The target is a YdhG-like domain-containing protein from Actinomycetota.

Target sequence: MARDEVDAYLAAVPEPQRGTLMIVRARILDVLHDPEDSLTGRQPEECITYGIPTVKVEGRSIAGYAAYTRHCSYFPMSGAVLGKLEAELVGYITSRGTLRFAVDAPLSAELVRQLVRARQQDVLARGR

Starting nanobody binder, numbered sequentially along the chain: EVQLVESGGGLVQAGGSLRLSCVASGITIEESLIAWYRQPPGNERDWVATINLNGTYYADSVKGRFTVSRDNAKNTLYLQMNSLEPEDTATYYCWDFDYLIWGQGTLVTVSS

In silico complex, binder last:
């Protein structure tokens, strides 16, 4: 099913990106399962969307991630998220739609919490 | 500055084929998430296909008929469209997820 496709994606990713992305995946889900951090209380679902692993809540994309040859990417799923975290993102390569990180240096649990919470707030504010 | 330029659209009869190109500048396509989308007349833009490190991905409506590929040396993304149907009529776009940039689009018209 949809989670099996995410597992298949990760199985095809070379190390060290695979291990790094598995940590980031778990951290995204931890935020969405934590009652303090899940702003909707709804269960997250994993799927492949637009060719990348994506975590959704009630059909809306909350976060995506992907491996590349020389980096990994976190996709906040909104152009409004990264600008709210400029201080926290010092030292990372960012653009409007993505946050890049080293193939062997997963995003910290606290940064993932901030990213996932900011996207959830964005979804609630816009109704999408 | 990031730019995406699509080409290769045109008029084709049902059952025919076209190959679209998307030339990128200001980014390296193998380091970004870039996908093909299409916008049928009067409709929203729909995702069509993505190629990444692990393989190719397609919308159900085009599986088996469309093939996405890339030429990293030319920084170009391709969409080979076979067995075209009138329902494939749309403006075709590249979208870059990293910079949130659309190309200008290329029109594909499939006549019956």

All structures here are computed models of the target with its binder, and the binding outcomes are predictions drawn from them, not measurements.

The first mutant changes the binder's tyrosine 57 to phenylalanine in CDR2, where the ring rests against the target's Ile48 and Gly51. The mutation is predicted to be neutral, so the parent sequence stays. Phe57 makes the same contacts, suggesting that the hydroxyl adds little.

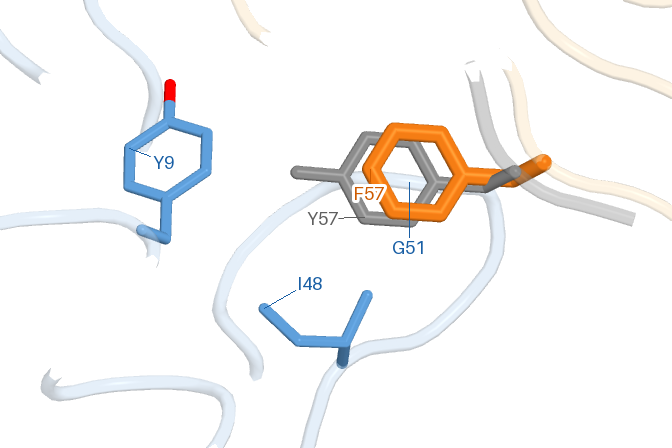
Tyrosine 57 to phenylalanine beside target Tyr9, Ile48 and Gly51, with the old side chain gray, the new one orange and the target's residues blue. Dashes in these pictures mark polar contacts in a single prediction; only those that persist from model to model count as bonds in the text.

Next, the same ring over target Ile48 and Gly51 is replaced by mutating tyrosine 57 to arginine. Predicted affinity decreases sharply, and Tyr57 stays. Arg57 still reaches both residues, but a flexible, charged chain is probably a poor substitute for an aromatic ring on this nonpolar surface.

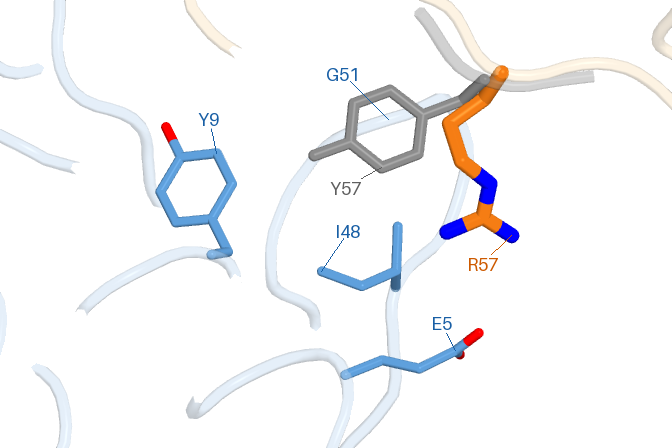
Tyrosine 57 to arginine, with target Glu5, Tyr9, Ile48 and Gly51.

In CDR1, leucine 33 to serine alters a residue that packs against target Ile52 and Phe75 and makes a backbone hydrogen bond to target Tyr68. This is predicted to be strongly deleterious and is dropped. The mutant cannot be placed reliably on the target, plausibly because a small polar side chain leaves the hydrophobic patch uncovered.

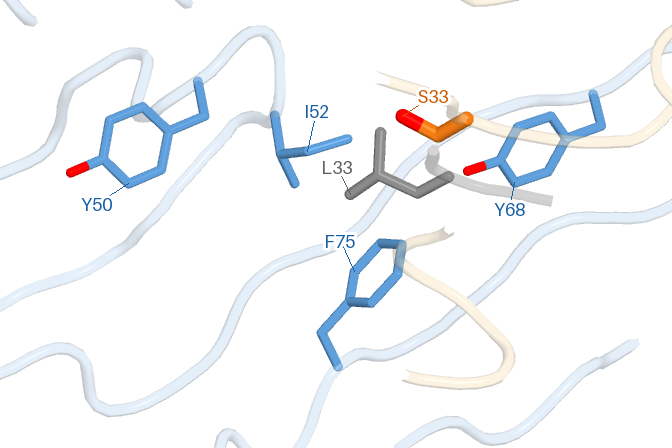
Leucine 33 to serine, with target Tyr50, Ile52, Tyr68 and Phe75.

One mutant combines glutamate 31 to aspartate and serine 32 to asparagine in CDR1 with leucine 100 to methionine in CDR3. Glu31 leans on target His71 and makes backbone hydrogen bonds to it and to target Arg100. Ser32 only grazes target Tyr68 and Arg100, while Leu100 lies against target Arg96 and Gly97. The combination is expected to enhance affinity and becomes the parent sequence. Asp31 keeps the old contacts, Asn32 gains a hydrogen bond to target Arg100, and Met100 extends its packing to target Ser78 and Gly79. Either gain could help, but the mutations' separate contributions are unknown.

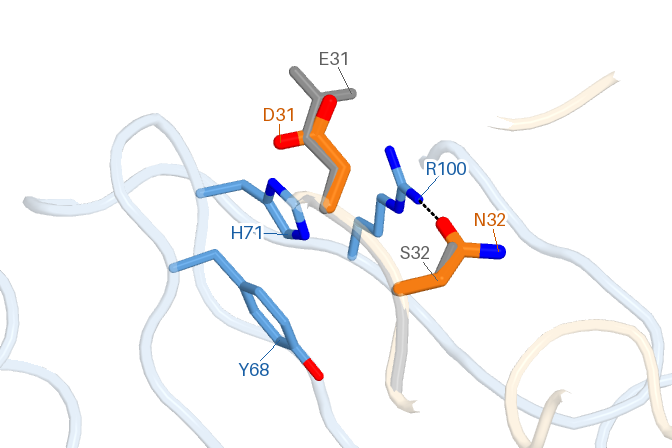
Glutamate 31 to aspartate and serine 32 to asparagine, with target Tyr68, His71 and Arg100.

Aspartate 98 to glutamine follows in CDR3. Asp98 forms a salt bridge with target Arg100, packs against target Thr98 and makes backbone hydrogen bonds to target Ser95 and Gly97. The mutation is expected to reduce affinity greatly, so Asp98 stays. Gln98 preserves the backbone bonds and packing but offers the arginine only a neutral hydrogen bond, which points to the importance of the charge.

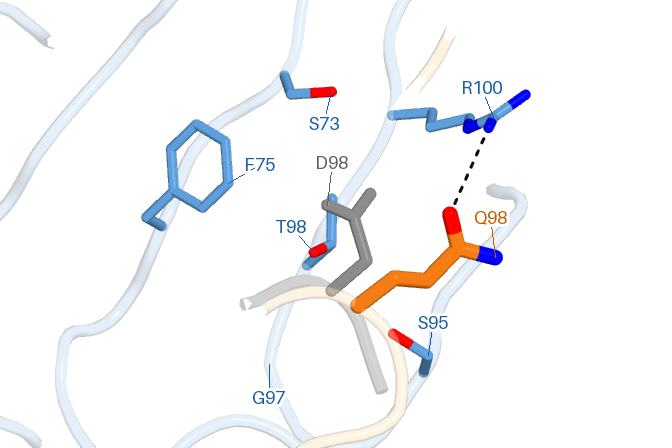
Aspartate 98 to glutamine, with target Ser73, Phe75, Ser95, Gly97, Thr98 and Arg100.

Asparagine 32 to glutamine lengthens the binder's amide that hydrogen-bonds to target Arg100. Predicted affinity decreases steeply, and the parent sequence stands. Gln32 merely brushes target Tyr68 and Arg100, and the binder's Asp31 loses its hold on target His71, despite some extra packing by Leu33 and Phe97. The added methylene seems to put the polar group out of position.

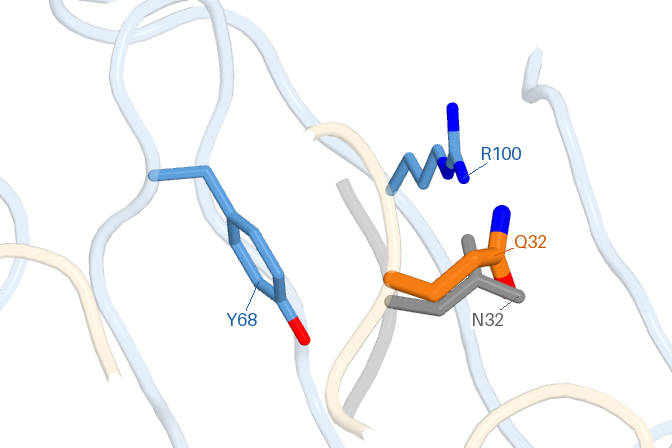
Asparagine 32 to glutamine, with target Tyr68 and Arg100.

Tyrosine 57 to phenylalanine returns on the current parent sequence, again at the contact with target Ile48 and Gly51. Predicted affinity is about unchanged, and Tyr57 is retained. The ring packs as before, and a new hydrogen bond from the binder's Asn54 to target Tyr9 brings no evident benefit.

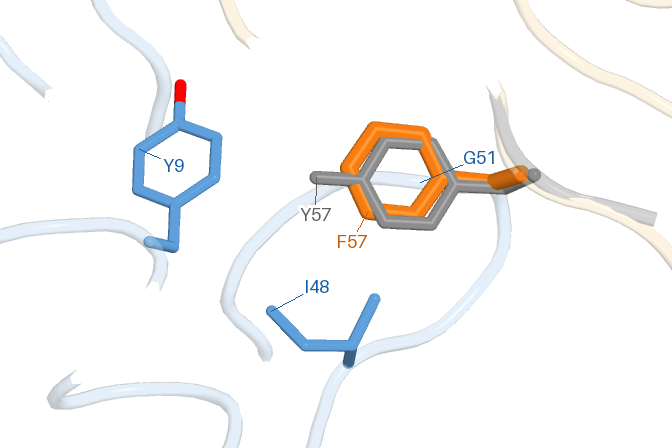
Tyrosine 57 to phenylalanine, with target Tyr9, Ile48 and Gly51.

In CDR3, tyrosine 99 to asparagine replaces a ring that rests on target Ser95. The mutation is predicted to be beneficial and joins the parent sequence. Asn99 only skims target Ser95 and Arg96, so the contacts do not explain the gain.

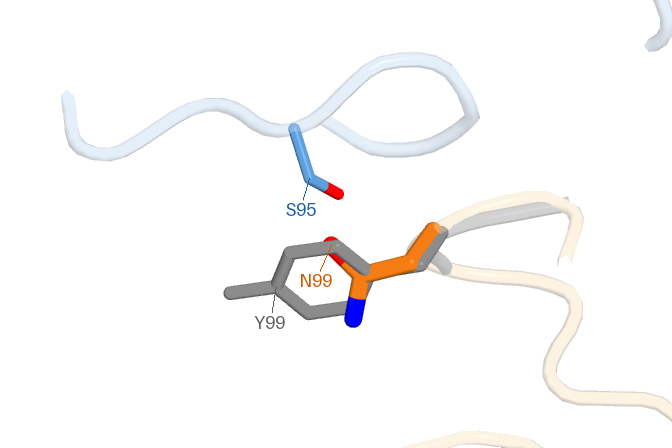
Tyrosine 99 to asparagine, with target Ser95.

Aspartate 98 to threonine puts a short, branched residue in place of the binder's salt bridge partner for target Arg100. A large decrease in affinity is predicted, and the mutant is set aside. The new threonine keeps the backbone bonds and adds a hydrogen bond to the target's Thr98, while the binder's Met100 picks up target Ser78. Apparently neither makes up for losing the ion pair.

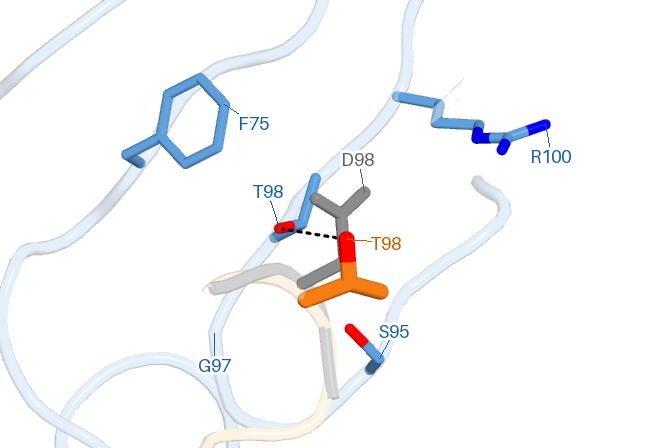
Aspartate 98 to threonine, with target Phe75, Ser95, Gly97, Thr98 and Arg100.

Aspartate 98 to leucine swaps that same carboxylate beside target Arg100 for a hydrocarbon of similar shape. This is predicted to be highly deleterious, so Asp98 remains. No dependable binding mode emerges, consistent with a site that needs charge more than shape.

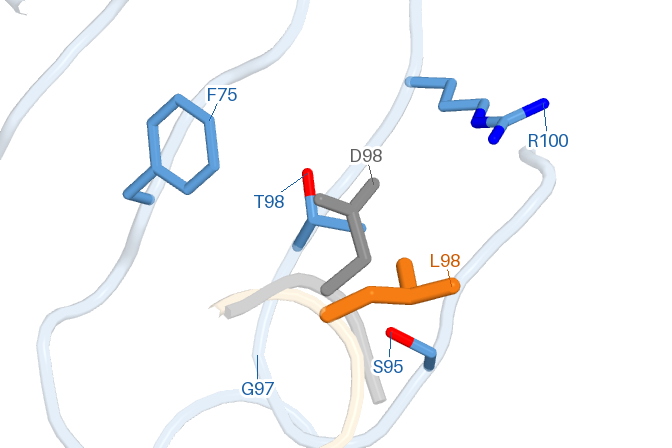
Aspartate 98 to leucine, with target Phe75, Ser95, Gly97, Thr98 and Arg100.

The next mutant carries aspartate 31 to phenylalanine, leucine 33 to isoleucine and aspartate 98 to histidine. In the parent's model, Asp31 contacts target His71 and Arg100 and also forms a salt bridge with target Arg70. Leu33 covers target Ile52 and Phe75, and Asp98 pairs with target Arg100. Together the mutations are expected to reduce affinity severely, and none is kept. The modeled placement is too uncertain to read contacts from. Losing Asp98 could be enough, given the earlier mutants, so this says little about Phe31 or Ile33.

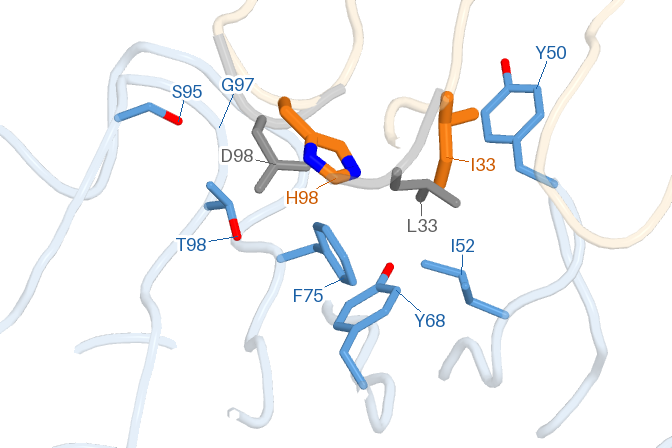
Aspartate 98 to histidine and leucine 33 to isoleucine, with target Tyr50, Ile52, Tyr68, Phe75, Ser95, Gly97 and Thr98.

In CDR2, leucine 53 to isoleucine reshapes a side chain nestled against target Pro14, Ala67 and Tyr68. The prediction is neutral, and Leu53 stays. Ile53 touches the same residues, although the binder's Thr50 stops packing against target Tyr50. This patch appears to accept either branching pattern.

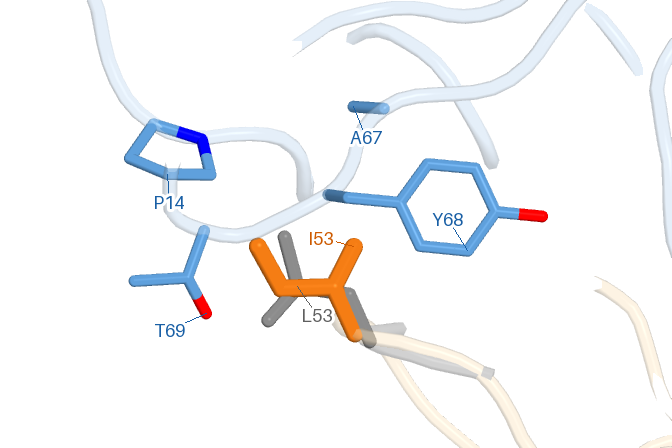
Leucine 53 to isoleucine, with target Pro14, Ala67, Tyr68 and Thr69.

Next door, asparagine 54 to valine changes a residue that hydrogen-bonds to the backbone of target Tyr9 and packs against that residue and Ala12 in a target helix. Predicted affinity increases, and Val54 enters the parent sequence. Valine gives up the hydrogen bond but keeps the packing and adds target Val13, while the binder's Thr50 loses its packing on target Tyr50. Covering this nonpolar patch is probably worth more than the bond, since an amide is costly to remove from water.

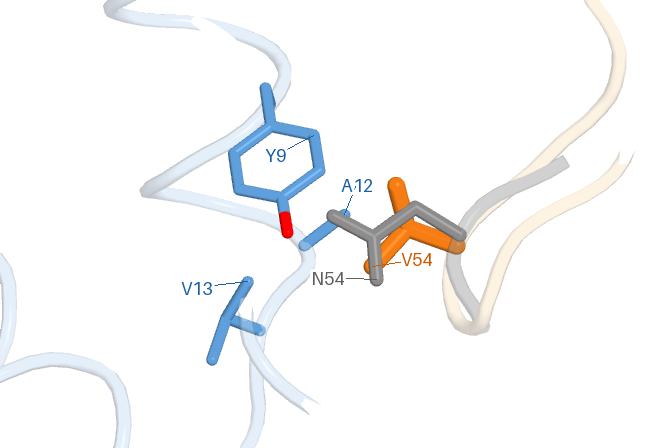
Asparagine 54 to valine, with target Tyr9, Ala12 and Val13.

Another mutant joins aspartate 31 to asparagine, asparagine 32 to tyrosine and, in CDR2, threonine 50 to leucine. Asp31 engages target His71 and Arg100, Asn32 hydrogen-bonds to that arginine, and Thr50 touches target Gly51 and hydrogen-bonds to the backbone of target Tyr50. The set is predicted to be strongly deleterious and is discarded. Asn31 loses target His71, while Tyr32 and Leu50 offer packing without their predecessors' hydrogen bonds. The binder's Leu53, Phe97 and Met100 also lose contact with target Pro14, Phe75 and Gly79, respectively. The lost polar interactions may be responsible, but no single mutation can be blamed.

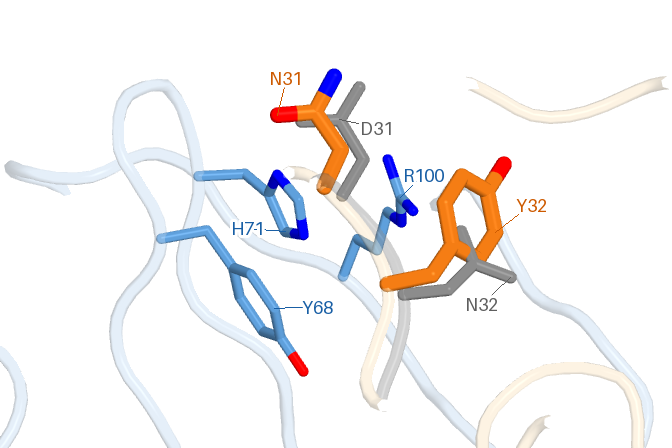
Aspartate 31 to asparagine and asparagine 32 to tyrosine, with target Tyr68, His71 and Arg100.

Asparagine 32 to histidine puts an imidazole where the binder's amide bonds to target Arg100. Little change in affinity is expected, and Asn32 is retained. His32 preserves the hydrogen bond that glutamine and tyrosine both lose, suggesting that a well-placed acceptor is what counts here.

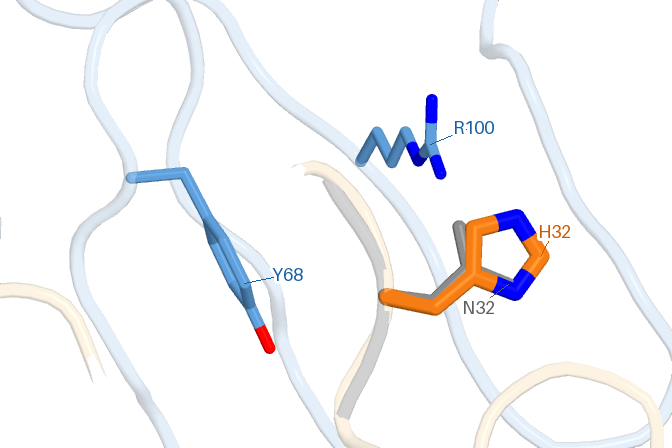
Asparagine 32 to histidine, with target Tyr68 and Arg100.

Leucine 53 to aspartate, aspartate 98 to glutamine and asparagine 99 to tyrosine then come together. Leu53 sits against target Pro14, Ala67 and Tyr68, Asp98 pairs with target Arg100, and Asn99 hardly reaches target Ser95 and Arg96. Predicted affinity decreases greatly, leaving the parent sequence in place. Asp53 abandons its patch and just grazes target Thr69, Gln98 trades the salt bridge for a hydrogen bond, and Tyr99 rests on target Ser95 again. The binder's Asp31 and Val54 also shed contacts. Gln98 and Tyr99 have each fared worse than the current residues in single comparisons, so the cost of Asp53 itself is unclear.

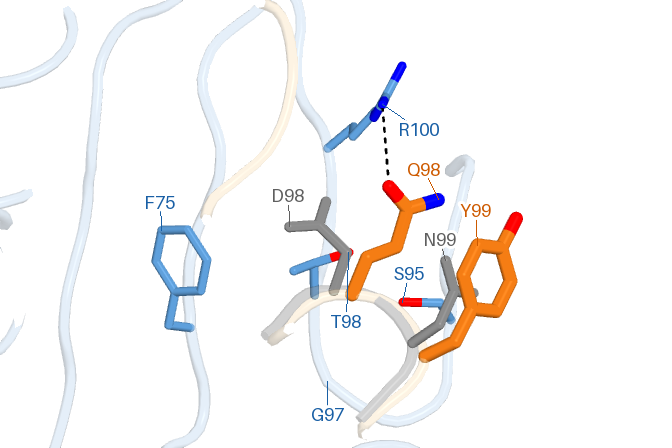
Aspartate 98 to glutamine and asparagine 99 to tyrosine, with target Phe75, Ser95, Gly97, Thr98 and Arg100.

Methionine 100 to glutamate places a charge on the binder where it packs against target Gly79, Arg96 and Gly97. This is predicted to be neutral, and Met100 stays. Glu100 keeps the latter two contacts but forms no salt bridge with the arginine. Elsewhere, the binder's Asp31 and Leu33 lose backbone bonds while Leu33 and Phe97 gain packing, changes that may offset one another.

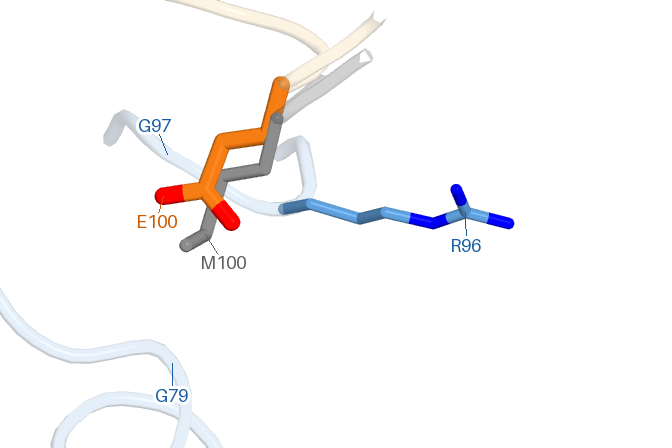
Methionine 100 to glutamate, with target Gly79, Arg96 and Gly97.

Threonine 50 to isoleucine removes the binder's hydroxyl that bonds to the backbone of target Tyr50, on a side chain that also touches target Gly51. The mutation is expected to reduce affinity and is not kept. Ile50 packs against target Tyr50 without the hydrogen bond, and the binder's Phe97 loses target Phe75, although Asp31 gains a salt bridge to target Arg70. A small hydrogen-bonding residue seems to fit better here than a larger hydrophobic one.

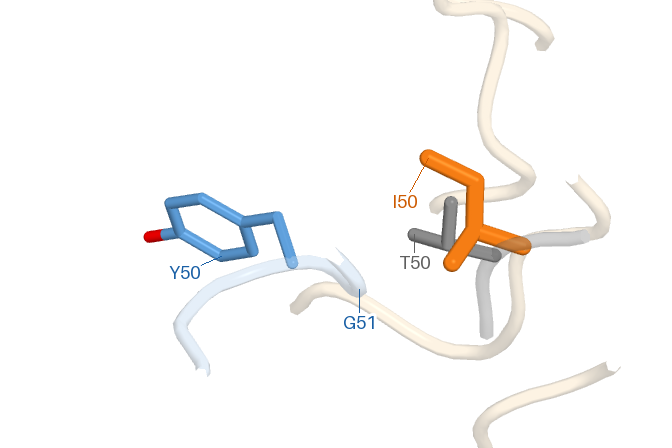
Threonine 50 to isoleucine, with target Tyr50 and Gly51.

The best design overall carries glutamate 31 to aspartate, serine 32 to asparagine, asparagine 54 to valine, tyrosine 99 to asparagine and leucine 100 to methionine. Its interface is modeled with confidence, and its predicted affinity is far higher than that of the starting nanobody.

Final sequence: EVQLVESGGGLVQAGGSLRLSCVASGITIEDNLIAWYRQPPGNERDWVATINLVGTYYADSVKGRFTVSRDNAKNTLYLQMNSLEPEDTATYYCWDFDNMIWGQGTLVTVSS

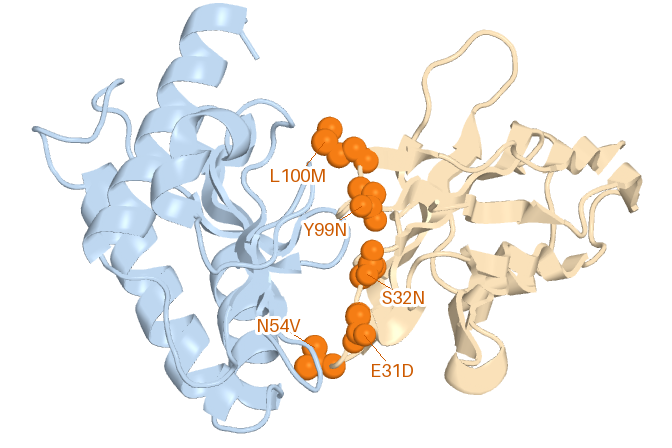
The final complex, with the target pale blue, the binder pale orange and the side chains that differ from the start as orange spheres.

The predictions favor a binder that meets target Arg100 with aspartate at position 98 and a suitably placed acceptor, asparagine or histidine, at 32. They also favor threonine at 50 to bond with the backbone of target Tyr50. Nonpolar residues suit the other main patches: leucine at 33 against target Ile52 and Phe75, leucine or isoleucine at 53 against target Pro14, Ala67 and Tyr68, valine at 54 against target Tyr9, Ala12 and Val13, and tyrosine or phenylalanine at 57 over target Ile48 and Gly51.

Binder position 99 does better with asparagine than tyrosine, and 100 accepts methionine or glutamate. The binder's Asp31 contacts target His71 and Arg100 but is never varied alone, and its Trp47, Asn52 and Phe97 line the modeled interface without being tested. The predictions argue against removing the charge at binder position 98, and against glutamine at 32, serine at 33, isoleucine at 50 and arginine at 57.